How can a small binder grip a helical surface that mixes oily and aromatic side chains with acids and bases? It has to cover the greasy patches without burying a charge that has no partner. That is the problem posed by this ubiquinol-cytochrome c chaperone domain-containing protein from Hyphomicrobiales. Every structure and binding outcome here is computed, not measured.

The target: MIFGLFRKRNHNQIIVVRQYDVLTAMARQPVFYTDYDVPDTVMGRFELLSAVMILFFRRTRSSATSGQELAQEIIDAFFEDIDYSIRELGIGDNSVPKRMKKLAGMFYGRLESYAAAMDGNDRDALAAALRRNIYPTAGEEAPSMLGLADWMTMAETHLASVAEAEIATGSAILPQPGGIDKDVA

The starting nanobody, numbered sequentially along its chain: QVQLVESGGGLVQAGGSLRLSCAASGRTDDIIIMAWFRQAPGKEREFVAAVIGSVVTFYADSVKGRFTISRDNAKNTVFLQMNSLKPEDTAVYYCAAKNSYKLRFSPSYFDYWGQGTQVTVSS

Computed backbone of the complex, before any changes:
């Protein structure tokens, strides 16, 4: 009841959770890790979920204030989940704030670089940014990341067509990442 | 430990423009979010705009389309370009900063504040 009282003001909380669950479910699909060259590691999952979150955030930039606030709350929920997961390991409570600031810096840096590439309609720049972020130590053996860049571009186009009502109710859906079509565009 | 100094305020006719600047000094490497707030006489301090990095921006509805926040990361300086000013924009404008990544923009979430600069818009 006590926590219920504070959470009762959070009708947006139900909407936030609904939309956040859609985004996390998208990022958990195995095809990203088997076909799109995302490493199936803790950091690879962070990178993919970050990319998915960035796509949603970018869509809400043209929305009414409630859609923008929804994206803000979803990003905050994302970092709350990370904070919880780190603390659940039962370690270094003094080090968690510093770790969280580093991860947030990484996320906003990705937002800037992916946005720059997508605003410029620059497929190669997006793939290069994904490659640098997801494979920072692999050098020339890193995959090109063109497949994921193409999915992100398709997802951005799809999200542009999503109605404002879907945004407002936390019902926006991203397109399925299907198998890679080997036909070159 | 962080000092914020605003400049660029003044008196301007309705429909006019002003550009505010805020220079940050001290331990600026911990600053994640910089923002502008304003306070009209007899009113509470209200959010105007925020920026993360150089391109991630947020605006209050009352200023969208008229105000632009930008940040020069090399100089730790944030700007507020105010166009199409209205008498309702008359206020003391405050620069604020925080080392938190939370996207909550009420005044209580900001750690550092400037002294404020007066903007007066006459009809």
């Amino acid at each position: 009841m006590i926590f219920g009282l504070f959470r009762k003001r959070n009708h947006n909380q139900i909407i936030v959770v609904r939309q956040y669950d859609v985004l996390t479910a998208m990022a958990r699909q195995p095809v990203f890790y088997t076909d799109y060259d995302v490493p199936d590691t803790v950091m690879g999952r962070f990178e993919l979920l970050s990319a998915v979150m960035i796509l949603f955030f970018r869509r809400t930039r043209s929305s009414a204030t409630s859609g923008q606030e929804l994206a803000q709350e979803i990003i905050d929920a994302f970092f709350e989940d990370i904070d919880y997961s780190i603390r659940e390991l039962g370690i270094g409570d003094n080090s968690v704030p510093k770790r969280m600031k580093k991860l947030a810096g990484m996320f906003y840096g990705r937002l800037e670089s992916y946005a720059a590439a997508m605003d410029g309609n620059d497929r190669d720049a997006l793939a290069a940014a994904l490659r640098r972020n997801i494979y920072p130590t692999a050098g020339e053996e890193a995959p090109s990341m063109l497949g994921l860049a193409d999915w992100m571009t398709m997802a951005e186009t799809h999200l542009a067509s999503v109605a404002e009502a879907e945004i407002a109710t936390g019902s926006a859906i991203l397109p399925q990442p299907g198998g890679i079509d080997k036909d070159v565009a | 430990q962080v000092q914020l100094v605003e400049s660029g305020g003044g008196l301007v006719q309705a429909g006019g423009s002003l550009r505010l600047s805020c220079a940050a000094s001290g331990r600026t490497d911990d600053i994640i979010i910089m923002a502008w707030f304003r306070q009209a006489p007899g009113k509470e301090r209200e959010f105007v705009a925020a920026v993360i990095g150089s391109v991630v921006t947020f605006y209050a509805d009352s200023v969208k389309g008229r105000f632009t926040i930008s940040r020069d990361n090399a100089k730790n300086t944030v700007f507020l370009q105010m166009n199409s000013l209205k008498p309702e924009d008359t206020a003391v404008y405050y620069c604020a900063a925080k080392n938190s990544y939370k996207l909550r923009f009420s005044p209580s979430y900001f750690d550092y504040w400037g002294q404020g600069t007066q903007v007066t818009v006459s009809s």

Each candidate is made from the reference, the best design so far, and compared with it. Mutated residues always belong to the binder, and the residues they touch belong to the target.

In CDR2, I52 rests against target Y108, and V56 against F57 and L111. Would I52->R/V56->L be preferred over the reference?

Prediction: No, the reference binds far better. The candidate has no reliable pose. Arginine may bring an unpaired charge into a greasy patch, though leucine's different shape could also matter.

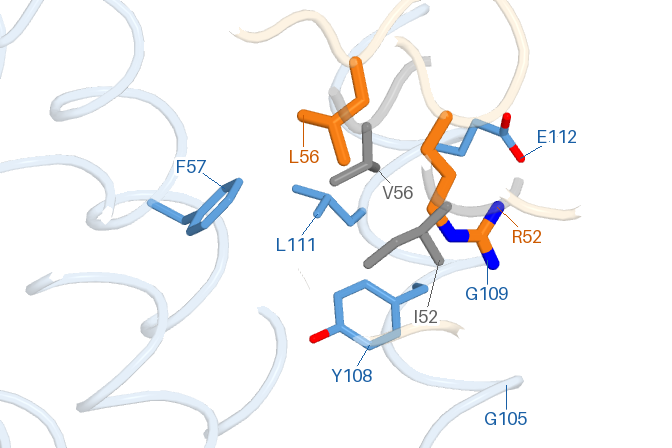
I52->R/V56->L near target F57, Y108 and L111, with old side chains gray, new ones orange and target residues blue. Dashes in these pictures mark polar contacts in a single prediction; only those that persist from model to model count as bonds in the text.

S54 makes a backbone hydrogen bond to E112. In CDR3, L103 nestles against Q72 and I75, with backbone hydrogen bonds to Q72 and D76. Would S54->G/L103->Y hurt binding?

Prediction: Yes, badly. No convincing complex emerges. Tyrosine may fit leucine's space poorly, or glycine may loosen CDR2.

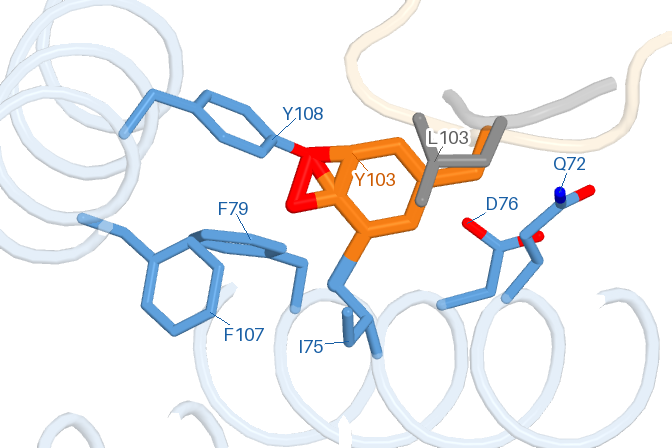
L103->Y beside target Q72, I75 and D76.

K102 forms a salt bridge with E80, next to L103's seat on Q72 and I75. Does K102->H/L103->F leave binding unchanged?

Prediction: No, it falls sharply. The placement becomes uncertain. Histidine, shorter and mostly neutral, probably cannot keep the bridge, and the neighbouring ring adds bulk.

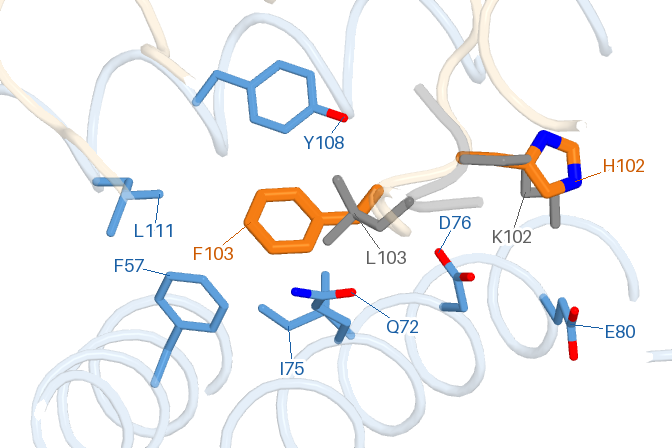
K102->H/L103->F near target Q72, D76 and E80.

CDR2's F58 lies against target F57 and Q72, sharing the latter with L103. Is F58->D/L103->F favourable or unfavourable?

Prediction: Strongly unfavourable. No pose is dependable. A small acid is a plausible misfit where one aromatic ring met another, but the two mutations cannot be separated.

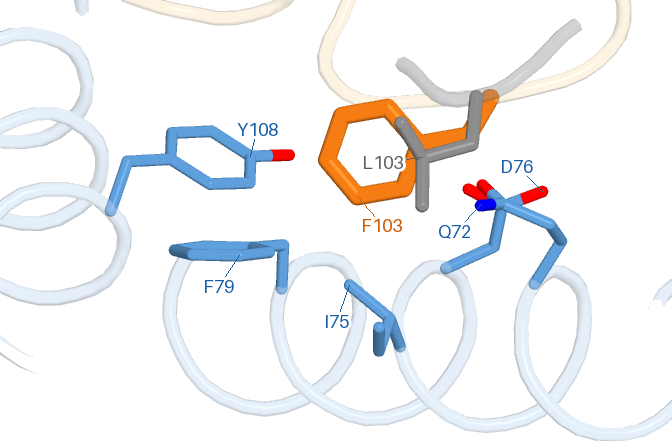
L103->F beside target Q72, I75 and D76.

Suppose F58, on F57 and Q72, grows while CDR3's N99, which only grazes K101, also changes. Would F58->W/N99->T beat the reference?

Prediction: No, the reference is far ahead. The candidate finds no clear position. Tryptophan may be too large, or N99 may help shape its loop.

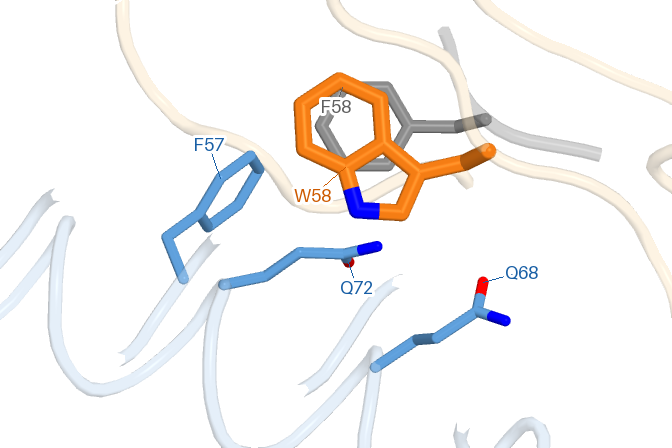
F58->W near target F57, Q68 and Q72.

G53 in CDR2 just brushes E112, while L103 holds Q72, I75 and D76. Would G53->R/L103->F weaken the grip?

Prediction: Yes, it weakens, although a pose survives. R53 gains a salt bridge to E112 and a hydrogen bond to G105's backbone, and framework D61 adds contacts with A64 and T65. But F103 keeps only Q72 packing, binder F58 loses Q72, and binder Y101 loses F79 and M100. The new polar bonds apparently do not repay those losses.

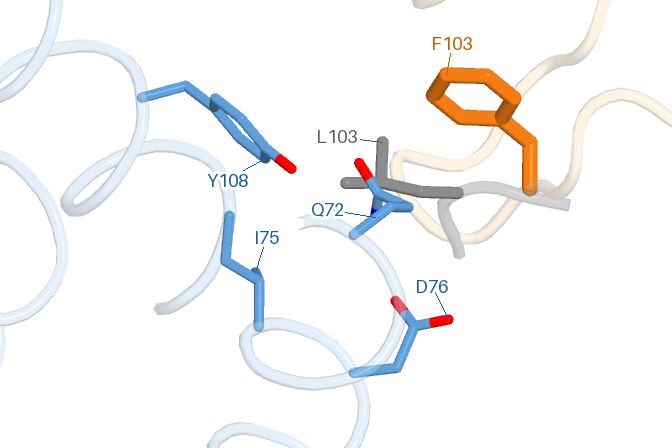
L103->F with target Q72, I75, D76 and Y108.

I52 leans on Y108, and CDR3's F105 scarcely reaches Q72. Does I52->F/F105->L leave binding as it is?

Prediction: No, it drops steeply. The docking is unresolved. The space beside Y108 may suit isoleucine's particular shape, or F105 may support CDR3 from within.

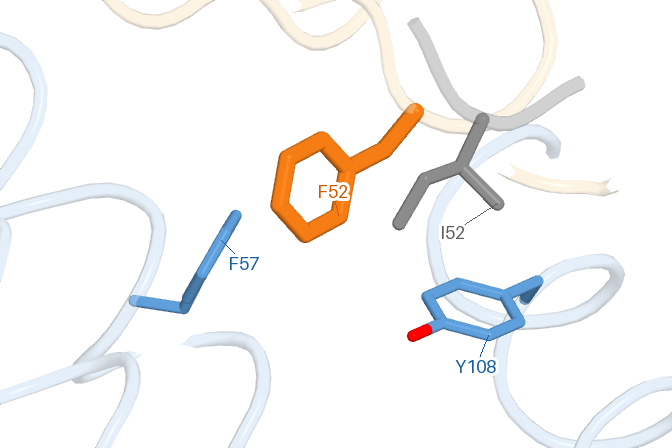
I52->F near target F57 and Y108.

Return to F58 and L103, which flank Q72 and touch F57 and I75 respectively. Is shrinking both, with F58->D/L103->V, favourable or unfavourable?

Prediction: Very unfavourable. No trustworthy pose appears. Both mutations remove hydrophobic surface, which probably leaves this patch poorly filled.

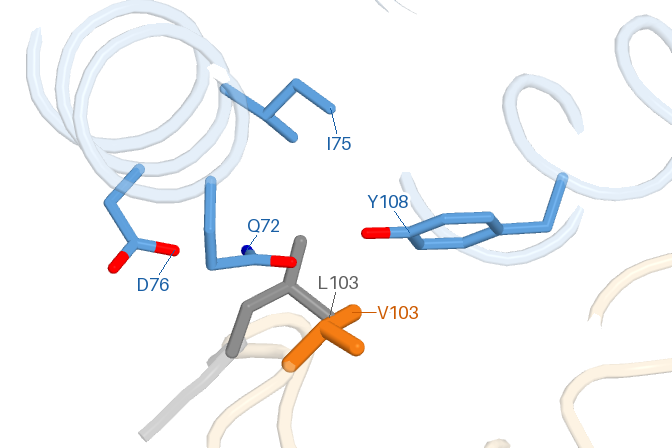
L103->V beside target Q72, I75 and D76.

L103's backbone bonds to Q72 and D76, and R104 lightly touches D76. Would L103->E/R104->K be the preferred binder?

Prediction: No, the reference wins by a wide margin. The candidate has no settled pose. Glutamate near acidic D76 and oily I75 seems a likelier problem than the conservative lysine.

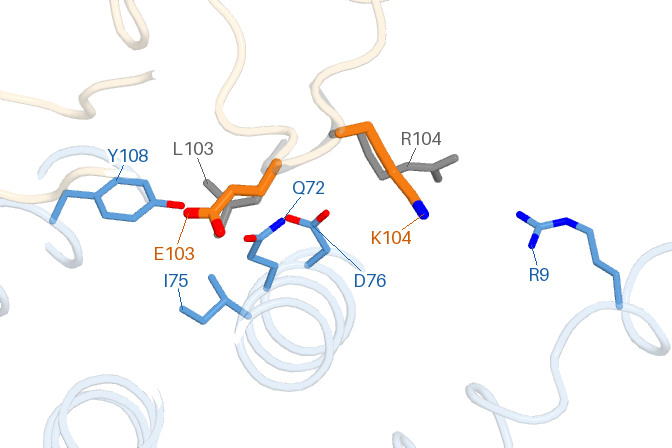
L103->E/R104->K laid onto the reference's pose, near target Q72, I75 and D76.

N99 skims K101, and L103 covers Q72 and I75. Would N99->D/L103->Q harm binding?

Prediction: Yes, severely. Its orientation is uncertain. Aspartate could complement K101, but even uncharged glutamine may be too polar to replace leucine.

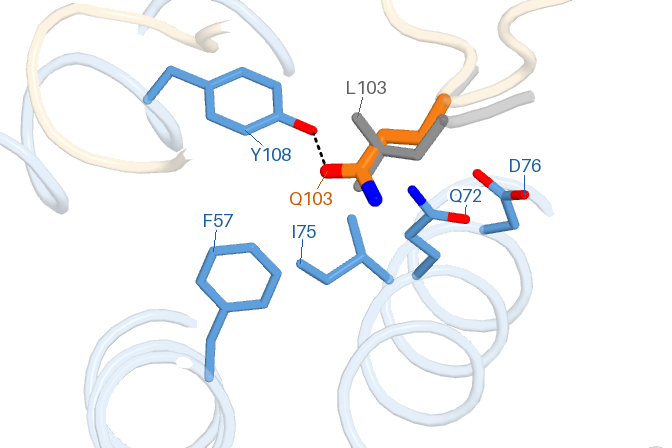
L103->Q near target Q72, I75 and D76.

Binder Y101 in CDR3 spreads across F79, M100, K101 and A104, with a backbone hydrogen bond to Y108; F105 grazes Q72. Is binding unchanged by Y101->T/F105->S?

Prediction: No, it is much weaker. No credible complex forms. Replacing two rings with small polar groups may cost both nonpolar contact and loop support.

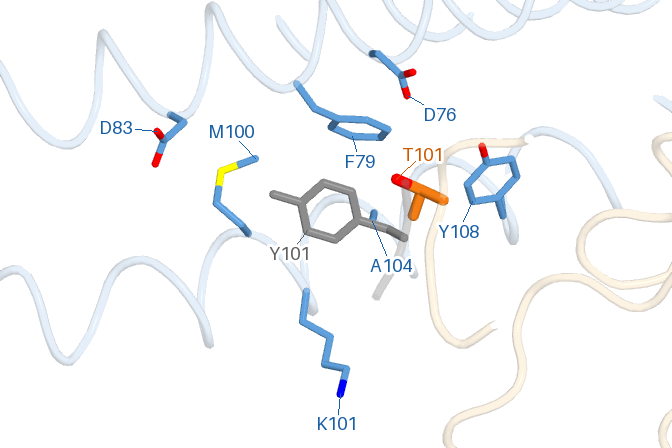
Y101->T near target F79, M100, K101 and A104.

K102 pairs with E80, while S106 in CDR3 has no lasting target contact. Is K102->Y/S106->G favourable or unfavourable?

Prediction: Strongly favourable. Y102 gives up the salt bridge and lies across D76, F79 and E80. A broad ring may be worth more than an exposed ion pair, though G106, still out of contact, could help the loop bend. Both mutations enter the new reference.

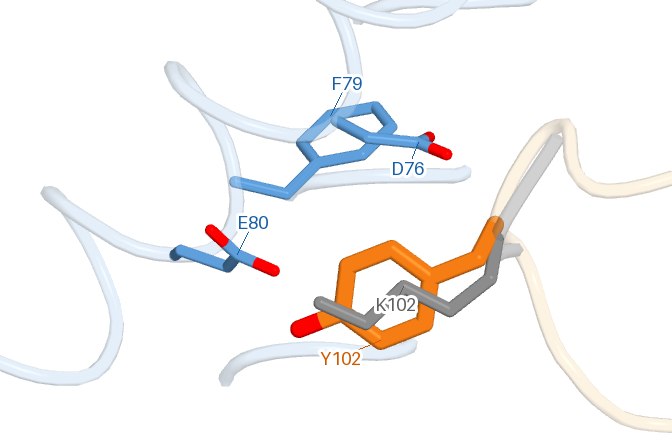
K102->Y beside target D76, F79 and E80.

In this reference V56 touches L111, and Y101 still covers F79, M100, K101 and A104 while bonding to Y108. Would V56->I/Y101->P be preferred?

Prediction: Yes, it binds better. I56 reaches Y108, L111 and E112. P101 gives up M100 and K101 but retains F79, A104 and the backbone bond. Binder D29 gains a backbone hydrogen bond to K101, and binder K64 regains its hydrogen bond to Q68. Isoleucine may fill its space better while proline stiffens CDR3. Both are carried forward into the reference.

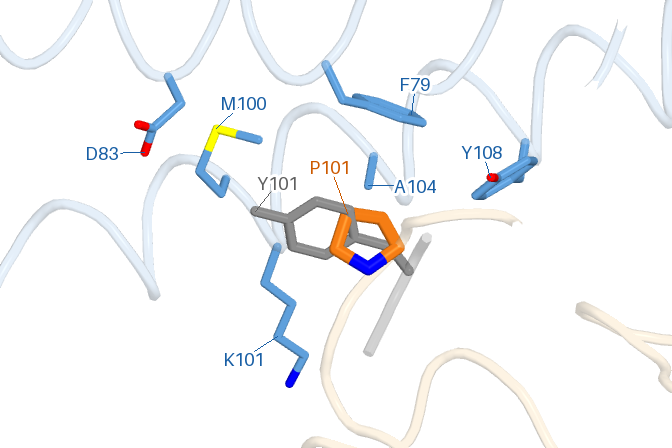
Y101->P near target F79, A104 and Y108.

F58 sits on F57 and Q72, and Y102 on D76, F79 and E80. Would F58->M/Y102->V hurt?

Prediction: Yes, greatly. The pose becomes unreliable. Both replacements are hydrophobic, suggesting that greasiness cannot substitute for a flat ring at one or both positions.

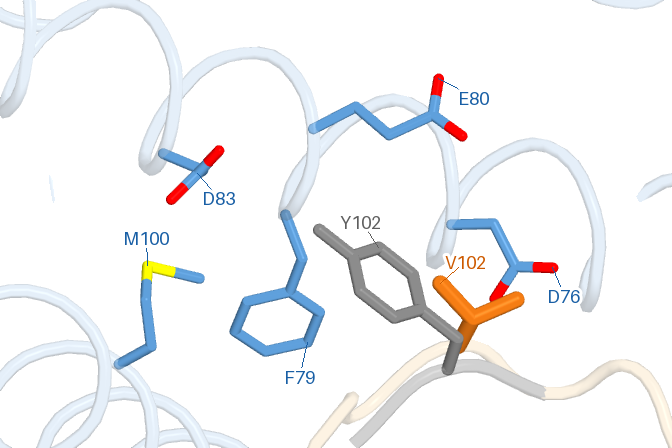
Y102->V near target D76, F79 and E80.

D30 in CDR1 now forms a salt bridge with K101, and I52 still meets Y108. Does D30->I/I52->M leave binding unchanged?

Prediction: No, it goes down a long way. I30 hardly reaches K101, M52 keeps Y108, and binder R104 gains packing against D76. The lost bridge or methionine's flexibility might matter, but these contacts do not explain so large a drop.

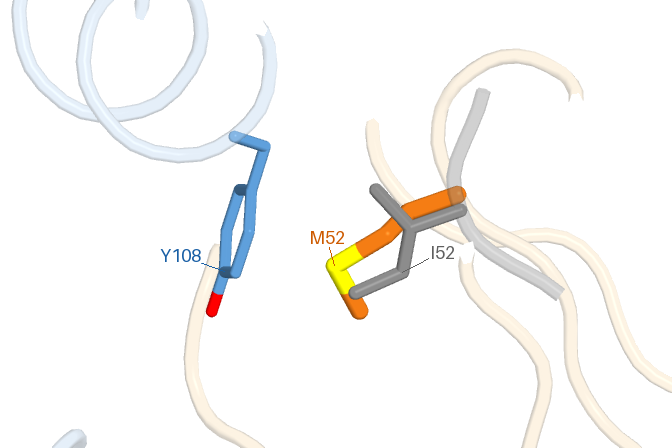
I52->M beside target Y108.

D30 bridges to K101, and S54 has its backbone bond to E112. Is D30->Q/S54->N favourable or unfavourable?

Prediction: Neither; it looks about neutral, and the reference stays. N54 keeps the backbone bond, while Q30 only brushes K101. The bridge thus seems dispensable, which points tentatively to M52, or to an oily residue at 30, in the previous candidate's decline.

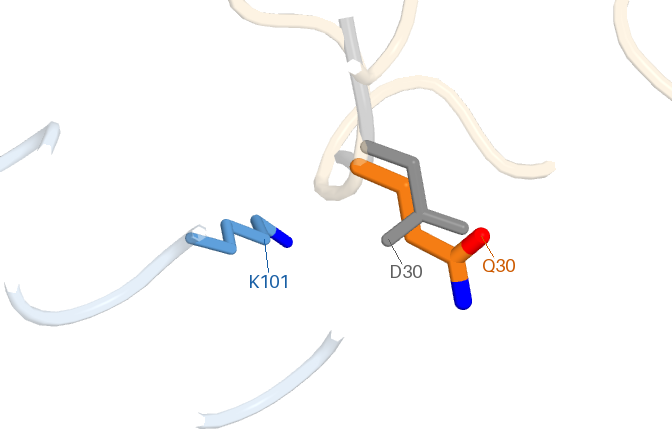
D30->Q beside target K101.

The best design carries V56->I/Y101->P/K102->Y/S106->G. It has a confidently modelled interface and is predicted to bind far better than the start.

Its sequence: QVQLVESGGGLVQAGGSLRLSCAASGRTDDIIIMAWFRQAPGKEREFVAAVIGSVITFYADSVKGRFTISRDNAKNTVFLQMNSLKPEDTAVYYCAAKNSPYLRFGPSYFDYWGQGTQVTVSS

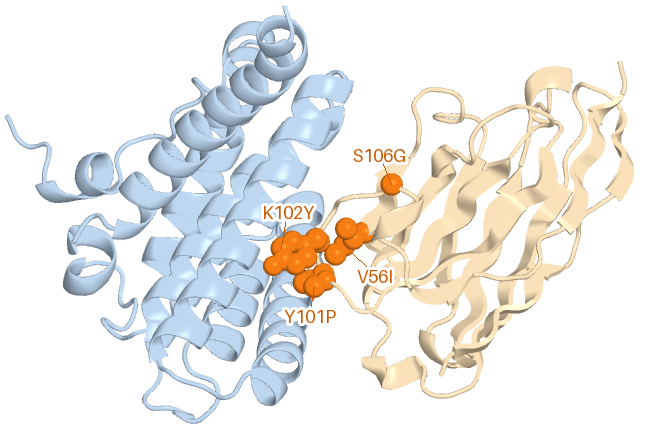
The final complex, with the target pale blue, the binder pale orange and side chains that differ from the start as orange spheres.

What does this target want? The predictions favor closely fitted packing in two areas. In CDR2, that means branched aliphatic side chains, I52 and I56, around target Y108 and L111, with F58's ring against target F57 and Q72. In CDR3, it means compact P101 on target F79 and A104, aromatic Y102 across D76, F79 and E80, and L103 against Q72 and I75.

Backbone hydrogen bonds from binder positions 54, 57, 101 and 103 accompany that packing, and binder R104 forms salt bridges with target D76 and E80. The predictions argue against trading packing for a new ion pair, and against changing the size, shape or polarity of binder I52, F58 or L103, since every candidate that does so fares worse. All mutations come in pairs, however, so these preferences for single positions remain inferences.